The starting design is an antibody Fv, a paired heavy and light variable domain, posed against an ArpU family transcriptional regulator; the sequence shown may be one domain of that protein. Structures and outcomes alike are computed from modelled interfaces, not measured by experiment. Residues are numbered sequentially along each chain as shown, not by an antibody numbering scheme.

Target: MSAQVQEQLSFLQPVNETEVRKAVVKELKEYKTLRVALQNRQELREKGIGQLFPRLQPTETINELKANQIDRALQYSLDEIERRIVEEKYLSTSRVKDINVYLDLGLTKDQYYTKKKDAIRQIATALGMI

Starting design: VH: QVQLQESGPGLVAPSQSLSITCTVSGFSLTDYDVNWVRQPPGKGLEWLGMIYLTGKKKYNSALKSRLSISKDNSKSQVFLKMNSLHTDDTARYYCARTPSRRMDYWGQGTTVTVSS VL: DIVLTQSPASLSASVGETVTITCRASGNIGYYLAWYQQKQGKSPQLLVYYTSKLADGVPSRFSGSGSGTQYSLKINSLQPDDFGSYYCQHTNKGYTFGGGTKLEIK

The two are predicted to dock like this:
């Protein structure tokens, strides 16, 4: 086994927390839309209708895979408070401020940001981003 | 094994107070919210309130002035108190464990009858 | 305050049939819709959460769907054990239950 392979693997430990957060948040926003798209497709299948709008990209299988992987990350990689934070901050129907989330959950500011950071890292790991 | 069990007074007079204890096992009250729900005879489910894993409380706005929820994490107990009882408060009272926005385990419930 | 209206209030169906129960919200409620089954004399049991996710141990013949203000619980191939009452439940900052649907199996 070459030293270059071992050096390259050890090089992967440091992460840019801001970049990871931005990437995870982008995927969570897309996930909200993917759920709607999958529900719409299920309705068409149940009605025996092929397609109502033009298909601009061949995304059907990729969308299902992404939604399922994000579902598993949310359900199985987070503790309860981590999941609550992600759901309230990133998956709600309206934009909410961090202070409103941690006051609503009964968390201190420090508890909230520690758990949010941990949740983001767990999701990134589960999705293979880091 | 996750279990919740309610223990209450059975029969209570109008204008008195109701106290119910929910004893839990198989999980920690520091890890999960607990909700209180009641069901009058032959009727549907009515949410009463909840206590968050953090200790924060929320109540049904229609009942808020009469309700108090508390817990003792070390004893694995959640408490419901309701003041100024009416005969309409006759119901089966449940506690339920609540991971993220769903009530996944329920107690068997305890029946409380409010009657003179 | 969001009101959940279930329909039908009751229905009868035979073993092996497929039934659909609906839950309509008075305003948009989003993803966090759950369904519960309550057999006579028993506590409610979680069937579906997050609109379409099955709780652990729930058979795949149950399915949930919907968005916005319209949600459905579908039960394929009814079994004798499926009779009872069904409740939808919404959460935002508190919890709200629908009025229930009684399913009778003949």
């Amino acid at each position: 086994m070459s030293a270059q392979v071992q050096e390259q693997l050890s090089f992967l430990q440091p992460v840019n927390e801001t970049e990871v957060r931005k990437a995870v948040v982008k995927e969570l926003k897309e996930y909200k839309t993917l759920r709607v798209a999958l529900q719409n497709r299920q309705e068409l299948r149940e009605k025996g209708i092929g397609q109502l709008f033009p298909r601009l990209q061949p995304t059907e299988t990729i969308n299902e895979l992404k939604a399922n992987q994000i579902d598993r990350a949310l359900q199985y990689s987070l503790d309860e408070i981590e999941r609550r934070i992600v759901e309230e901050k990133y998956l709600s129907t309206s934009r909410v401020k961090d202070i409103n989330v941690y006051l609503d959950l009964g968390l201190t500011k420090d508890q909230y940001y520690t758990k949010k950071k941990d949740a983001i890292r767990q999701i990134a790991t589960a999705l293979g981003m880091i | 094994q996750v279990q919740l069990q309610e223990s209450g007074p059975g029969l209570v007079a109008p204008s008195q107070s109701l106290s119910i204890t929910c004893t839990v096992s198989g999980f920690s009250l520091t890890d999960y919210d607990v909700n209180w729900v009641r069901q009058p005879p032959g009727k549907g489910l009515e949410w009463l309130g909840m206590i968050y894993l953090t200790g924060k409380k929320k109540y049904n706005s229609a009942l808020k002035s009469r309700l108090s929820i508390s817990k003792d994490n070390s004893k694995s107990q959640v408490f419901l108190k309701m003041n100024s009882l009416h005969t309409d408060d006759t119901a089966r009272y449940y506690c339920a464990r609540t991971p993220s926005r769903r009530m996944d385990y329920w107690g068997q419930g305890t029946t409380v009858t409010v009657s003179s | 305050d969001i009101v959940l209206t279930q329909s039908p209030a009751s229905l009868s169906a035979s073993v092996g049939e497929t039934v659909t129960i609906t839950c309509r919200a008075s305003g948009n409620i989003g993803y966090y819709l759950a369904w519960y089954q309550q057999k006579q004399g028993k506590s409610p049991q979680l069937l579906v959460y997050y609109t379409s996710k099955l709780a652990d141990g729930v058979p795949s013949r149950f399915s949930g769907s919907g968005s916005g203000t319209q949600y459905s619980l579908k039960i394929n191939s009814l079994q004798p054990d499926d009779f009872g009452s069904y409740y939808c439940q919404h959460t935002n900052k508190g919890y709200t239950f629908g009025g229930g649907t009684k399913l009778e199996i003949k």

In the model, the antibody covers a strongly charged, mostly helical surface, together with a short loop that follows one of the helices. The heavy chain reaches that loop with CDR-H2. Heavy Tyr52 rests against target Leu105, the side chain of heavy Thr54 hydrogen-bonds to the backbone of Leu105 and touches Gly106 and Leu107, and heavy Lys56 hydrogen-bonds to the backbone of Leu103 and Asp104. Heavy Lys58 forms a salt bridge with Asp104, while heavy Leu53 sits on Glu80 and Ile81.

CDR-H3 addresses the charged helices. Heavy Ser100 hydrogen-bonds to target Glu80 and Glu87, and heavy Arg101 forms salt bridges with Glu87 and Glu88. Nearby, heavy Asp33 in CDR-H1 pairs with target Arg84.

The light chain covers the rest. Light Tyr31 contacts target Arg35, light Tyr32 lies against Glu87, light Tyr49 hydrogen-bonds to Gln75, light Tyr50 hydrogen-bonds to Glu87, and light Lys53 forms a salt bridge with Asp71. The backbone of light Gly66 adds a hydrogen bond to Gln39. This design is the first running best.

**Candidate 1: heavy Y52F**

The mutation Y52F in CDR-H2 removes a hydroxyl and keeps the aromatic ring. It is predicted to be tolerated, with binding about level with the starting design, which remains the running best. Heavy Tyr52 sits against target Leu105, and Phe52 does the same. The likely reason is that a nonpolar leucine asks for little beyond a nonpolar surface, which both rings supply. Elsewhere, light Tyr31 gains a hydrogen bond to target Asp71 and heavy Ser100 loses its side-chain hydrogen bond to Glu80, with no clear net effect.

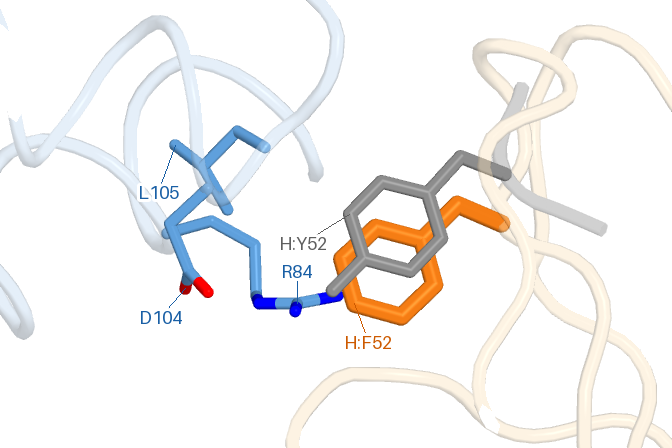
Heavy Y52F beside target Arg84, Asp104 and Leu105, with the old side chain in gray, the new one in orange and the target's residues in blue. Dashes in these pictures mark polar contacts in a single prediction; the description keeps to bonds found in a majority of the models.

**Candidate 2: heavy R101K**

In CDR-H3, R101K exchanges one positively charged side chain for another. Predicted binding is essentially unchanged, and the starting design stays the running best. Heavy Arg101 forms salt bridges with both Glu87 and Glu88 of the target, whereas Lys101 keeps only the one with Glu88. The hydrogen bond from heavy Ser100 to Glu80 also disappears. Retaining a positive charge beside this acidic pair probably preserves most of what the position contributes.

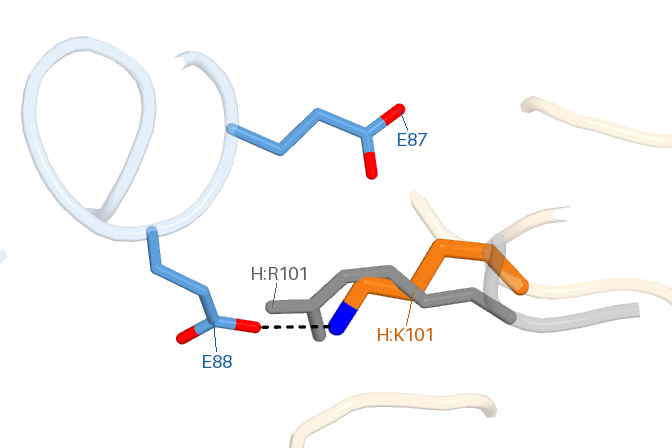
Heavy R101K beside target Glu87 and Glu88.

**Candidate 3: heavy P99Q and heavy S100P**

This candidate carries two neighboring mutations in CDR-H3, P99Q and S100P. Together they are predicted to be severely damaging, so the starting design is still the running best. Before the change, heavy Pro99 makes only slight contact with target Glu80, while heavy Ser100 hydrogen-bonds to Glu80 through its backbone and to Glu80 and Glu87 through its side chain. The model of the double mutant does not settle on a trustworthy arrangement, so its new contacts cannot be read. Proline has no hydroxyl to replace serine's, which may be part of the problem, but the pair is not separated here and the share of each mutation is unknown.

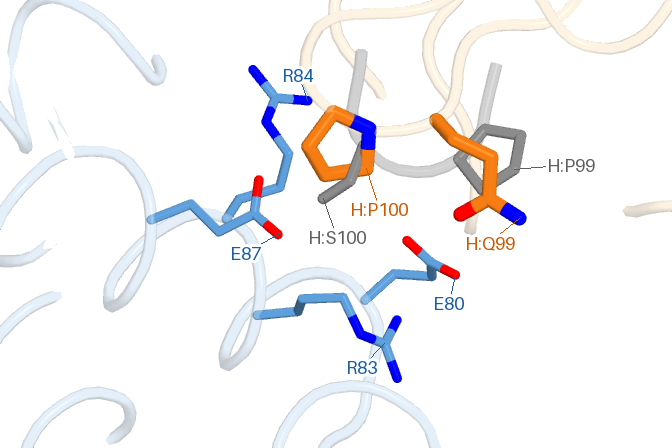
Heavy P99Q and S100P beside target Glu80, Arg83, Arg84 and Glu87.

**Candidate 4: light Y49V and light Y50S**

Two adjacent light-chain tyrosines change at once: Y49V in the framework and Y50S in CDR-L2. The candidate underperforms in silico by a wide margin, and the starting design is retained. Originally, light Tyr49 hydrogen-bonds to target Gln75 and light Tyr50 to Glu87. Valine cannot form a side-chain hydrogen bond, and serine keeps a hydroxyl on a much smaller side chain. Losing two large, polar aromatic groups may therefore weaken this edge, although the modelled pose is too uncertain to show what replaces them. Nothing here tells which of the two matters more.

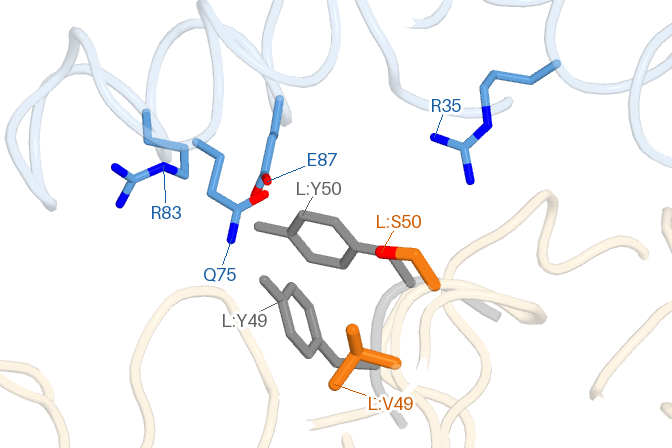
Light Y49V and Y50S beside target Arg35, Gln75, Arg83 and Glu87.

**Candidate 5: heavy Y52S**

Position 52 of the heavy chain changes again, this time to a small polar residue, Y52S. The candidate is expected to bind about as well as the starting design, which keeps its place as the running best. Tyr52 covers target Leu105, but Ser52 only grazes it. Heavy Thr54 also gives up its contact with Leu107, and heavy Ser100 its side-chain hydrogen bond to Glu80. These losses would suggest a weaker binder, yet the prediction barely moves. The aromatic contact with Leu105 therefore appears to contribute little on its own.

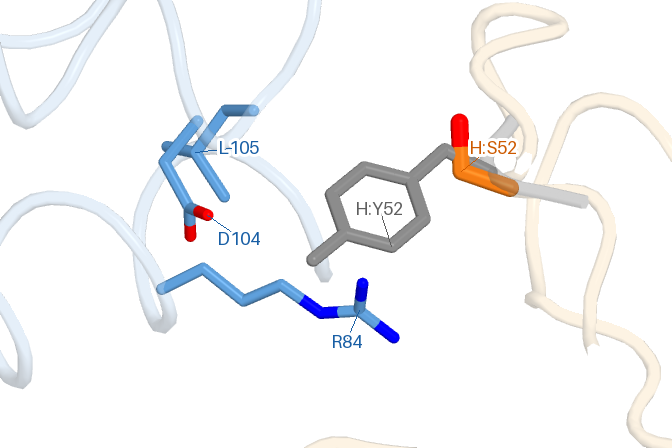
Heavy Y52S beside target Arg84, Asp104 and Leu105.

**Candidate 6: heavy D33Y and heavy T54S**

Here D33Y in CDR-H1 is combined with T54S in CDR-H2. The pair is predicted to diminish binding greatly, and the starting design carries forward. Heavy Asp33 begins in a salt bridge with target Arg84. Heavy Thr54 hydrogen-bonds to the backbone of Leu105 and touches Gly106 and Leu107. Tyrosine lacks the negative charge that pairs with Arg84, which is a plausible cost, whereas serine is a milder change that keeps the hydroxyl but drops a methyl group. With no dependable pose and no single-mutation test of either, the loss cannot be assigned.

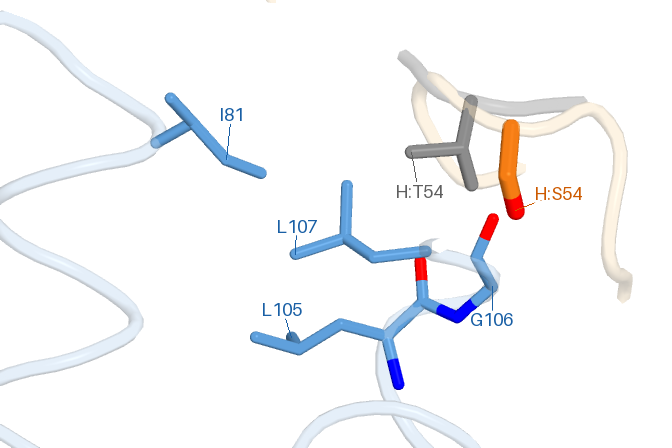
Heavy T54S, laid onto the earlier design's pose, beside target Ile81, Leu105, Gly106 and Leu107.

**Candidate 7: heavy T54D**

T54D puts a negative charge at the same CDR-H2 position, as a single mutation. It is predicted to be strongly damaging, and the running best is still the starting design. Heavy Thr54 is small and neutral, suited both to its hydrogen bond with the backbone of target Leu105 and to its contacts with Gly106 and Leu107. Aspartate's charge is probably a poor fit among these largely nonpolar neighbors. The model offers no reliable pose from which to say where the new side chain goes.

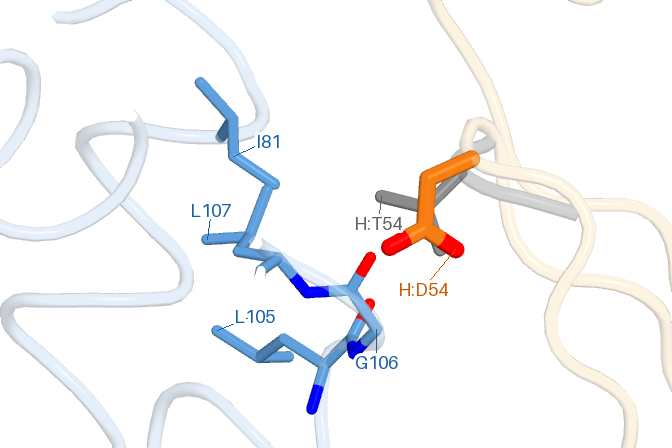
Heavy T54D, laid onto the earlier design's pose, beside target Ile81, Leu105, Gly106 and Leu107.

**Candidate 8: light Y32P**

In CDR-L1, Y32P replaces an aromatic residue with a rigid one. The candidate is expected to be a far weaker binder, leaving the starting design in place. Light Tyr32 lies against target Glu87, and no replacement contact can be trusted in the mutant's model. Proline restricts the shapes a loop can adopt, so a disturbed CDR-L1 is one plausible explanation.

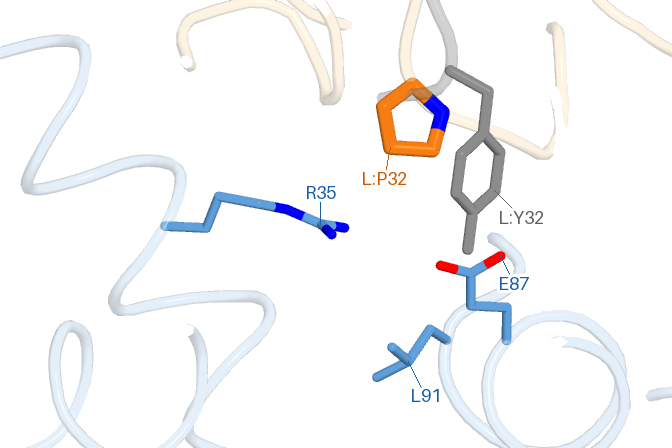
Light Y32P beside target Arg35, Glu87 and Leu91.

**Candidate 9: light K53H**

The CDR-L2 mutation K53H trades a long, charged side chain for a shorter one that is often neutral. Predicted binding holds steady, and the starting design remains the running best. Light Lys53 touches target Asp71 and forms a salt bridge with it; His53 makes a hydrogen bond to the same residue. A polar link to Asp71 is thus preserved, which may be enough to offset the lost salt bridge.

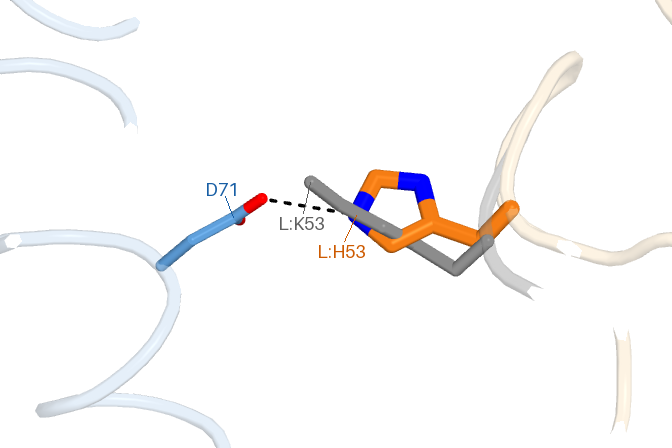
Light K53H beside target Asp71.

**Candidate 10: heavy P99S and light Y32F**

This candidate joins P99S in CDR-H3 with Y32F in CDR-L1. It outperforms the starting design in silico and becomes the running best. Heavy Pro99 had little contact with target Glu80, whereas Ser99 hydrogen-bonds to Glu80 and Arg83. Light Phe32 keeps the contact with Glu87 and adds Leu91, a natural partner for a nonpolar ring.

Other contacts shift too. Heavy Ser100 moves against Arg83 while losing its side-chain hydrogen bond to Glu80, heavy Arg102 hydrogen-bonds to Gln75, and light Tyr49 now lies against Gln75. Both mutations have plausible benefits, but they arrive together, so the gain belongs to the pair.

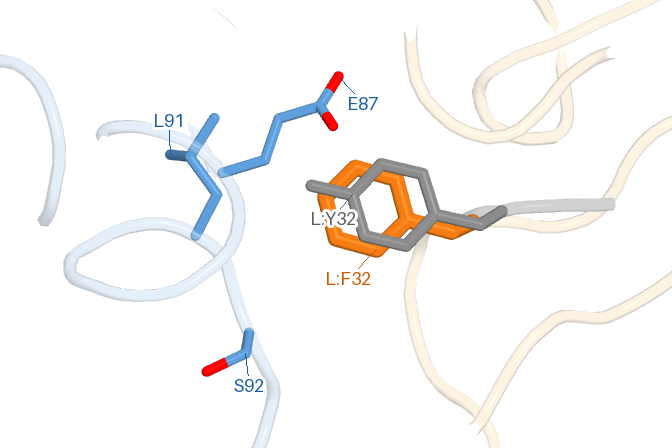
Light Y32F beside target Glu87, Leu91 and Ser92.

**Candidate 11: heavy Y52L and light F32S**

Built on the new running best, this candidate combines Y52L in CDR-H2 with F32S in CDR-L1. The two are predicted to be tolerated together, with no clear change, so the design with heavy Ser99 and light Phe32 stays ahead. Heavy Leu52 still covers target Leu105, one nonpolar side chain against another. Light Ser32, in contrast, loses the contacts with Glu87 and Leu91 and finds no lasting replacement.

Light Tyr31 now touches Leu91, which may compensate in part. Against that, heavy Lys58 comes near the like-charged Arg84, and heavy Lys56 loses its hydrogen bond to the backbone of Asp104. Since both mutations change together, a gain from one could mask a loss from the other.

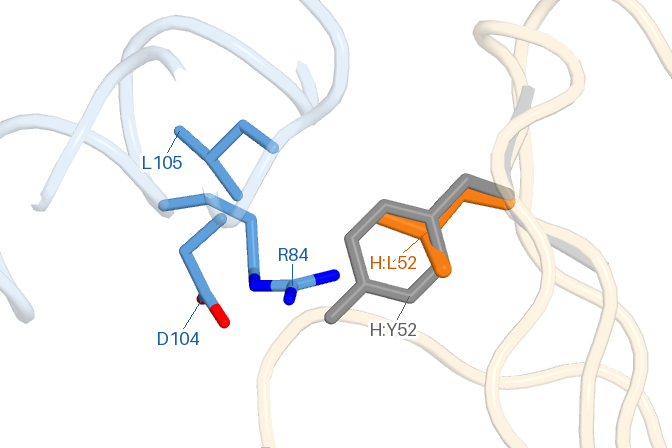
Heavy Y52L beside target Arg84, Asp104 and Leu105.

**Candidate 12: heavy S99R**

S99R places a long, positively charged side chain in CDR-H3. It is predicted to boost binding, and the design carrying heavy Arg99 and light Phe32 becomes the running best. Heavy Ser99 had hydrogen bonds to target Glu80 and Arg83. Arg99 instead hydrogen-bonds to the backbone of Gln75, though it also lies near Arg83, a like charge that should count against it. The longer side chain's reach to Gln75 may outweigh that repulsion. As a single mutation, this one can be credited with its own predicted gain.

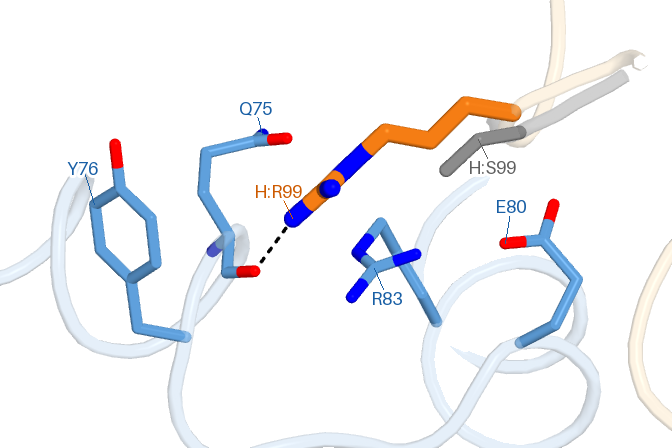
Heavy S99R beside target Gln75, Tyr76, Glu80 and Arg83.

**Candidate 13: light K53L**

K53L removes the charge from CDR-L2 position 53 altogether. The result is about level with the running best, which does not change. Light Lys53 both touches target Asp71 and pairs with its charge. Leu53 gives up the salt bridge but lies against Arg35 and Asp71. That added contact surface may make up for the missing charge, so the salt bridge does not look essential.

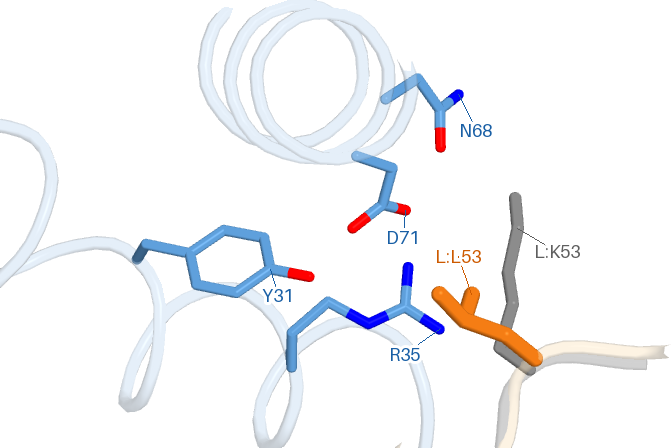
Light K53L beside target Tyr31, Arg35, Asn68 and Asp71.

**Candidate 14: light Y31I**

In CDR-L1, Y31I swaps an aromatic side chain for a smaller, branched nonpolar one. The mutation is predicted to be advantageous, and the design that carries it becomes the running best. The local contacts do not explain why: light Tyr31 lies against the target's own Tyr31, while light Ile31 scarcely reaches it. The gains appear around it instead. Light Asn28 touches target Thr93, light Phe32 reaches Ser92, and light Lys53 lies against Arg35. The smaller side chain may let its neighbors settle closer, but that is only an inference.

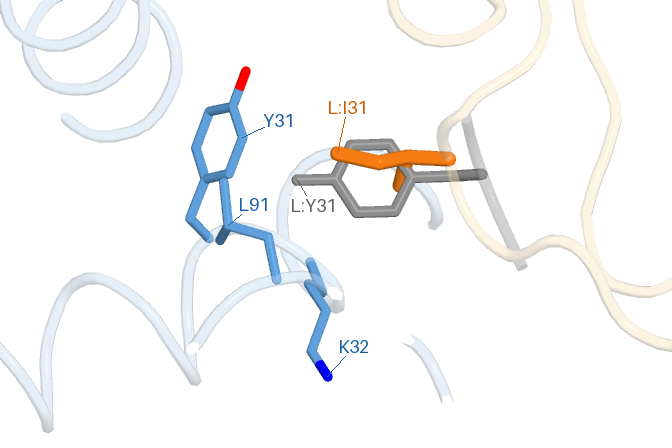
Light Y31I beside target Tyr31, Lys32 and Leu91.

**The final design and what this target wants**

The last running best is the best design overall, and it is predicted to be a far stronger binder than the starting design. It differs by three mutations: heavy P99R, reached by way of serine, light Y32F and light Y31I.

Final design: VH: QVQLQESGPGLVAPSQSLSITCTVSGFSLTDYDVNWVRQPPGKGLEWLGMIYLTGKKKYNSALKSRLSISKDNSKSQVFLKMNSLHTDDTARYYCARTRSRRMDYWGQGTTVTVSS VL: DIVLTQSPASLSASVGETVTITCRASGNIGIFLAWYQQKQGKSPQLLVYYTSKLADGVPSRFSGSGSGTQYSLKINSLQPDDFGSYYCQHTNKGYTFGGGTKLEIK

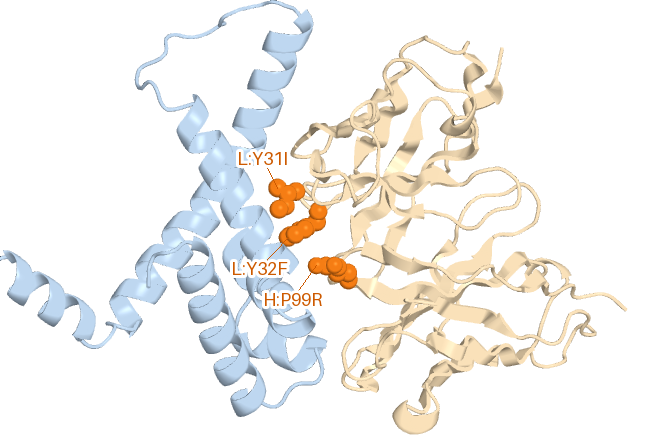
The whole final complex, with the target in pale blue, the binder in pale orange and the side chains that differ from the start as orange spheres.

The predictions favor a binder that meets the charged helices with CDR-H3 and the light chain while CDR-H2 holds the 103–107 loop. In CDR-H3, heavy position 99 benefits from a long, positively charged side chain that can reach the backbone of Gln75. Heavy 101 wants a positive charge for Glu87 and Glu88, and lysine serves about as well as arginine. Heavy Ser100 keeps hydrogen bonds to Glu80 and Glu87 in the final model; replacing it with proline is best avoided, though that was tried only alongside P99Q.

In CDR-H2, heavy 54 calls for a small, neutral side chain that can hydrogen-bond to the backbone of Leu105, and aspartate there is predicted to be damaging. Threonine is the safe choice, since serine was tested only with D33Y. Heavy Lys56 and Lys58 suit the backbone of Leu103 and the charge of Asp104, but neither was varied. Heavy 52 is permissive: phenylalanine and serine are tolerated, as is leucine in combination. Heavy Asp33 deserves caution, although its salt bridge is absent from the final contacts.

On the light chain, position 32 can use a nonpolar aromatic ring near Glu87, Leu91 and Ser92. Serine was tolerated there alongside Y52L, so the ring looks helpful rather than proven essential, while proline should be avoided. Position 31 favors isoleucine over tyrosine for reasons the contacts leave open. Tyr49 and Tyr50, which meet Gln75 and Glu87, are best kept as a pair. Position 53 accepts lysine, histidine or leucine near Asp71, which leaves it open to further change.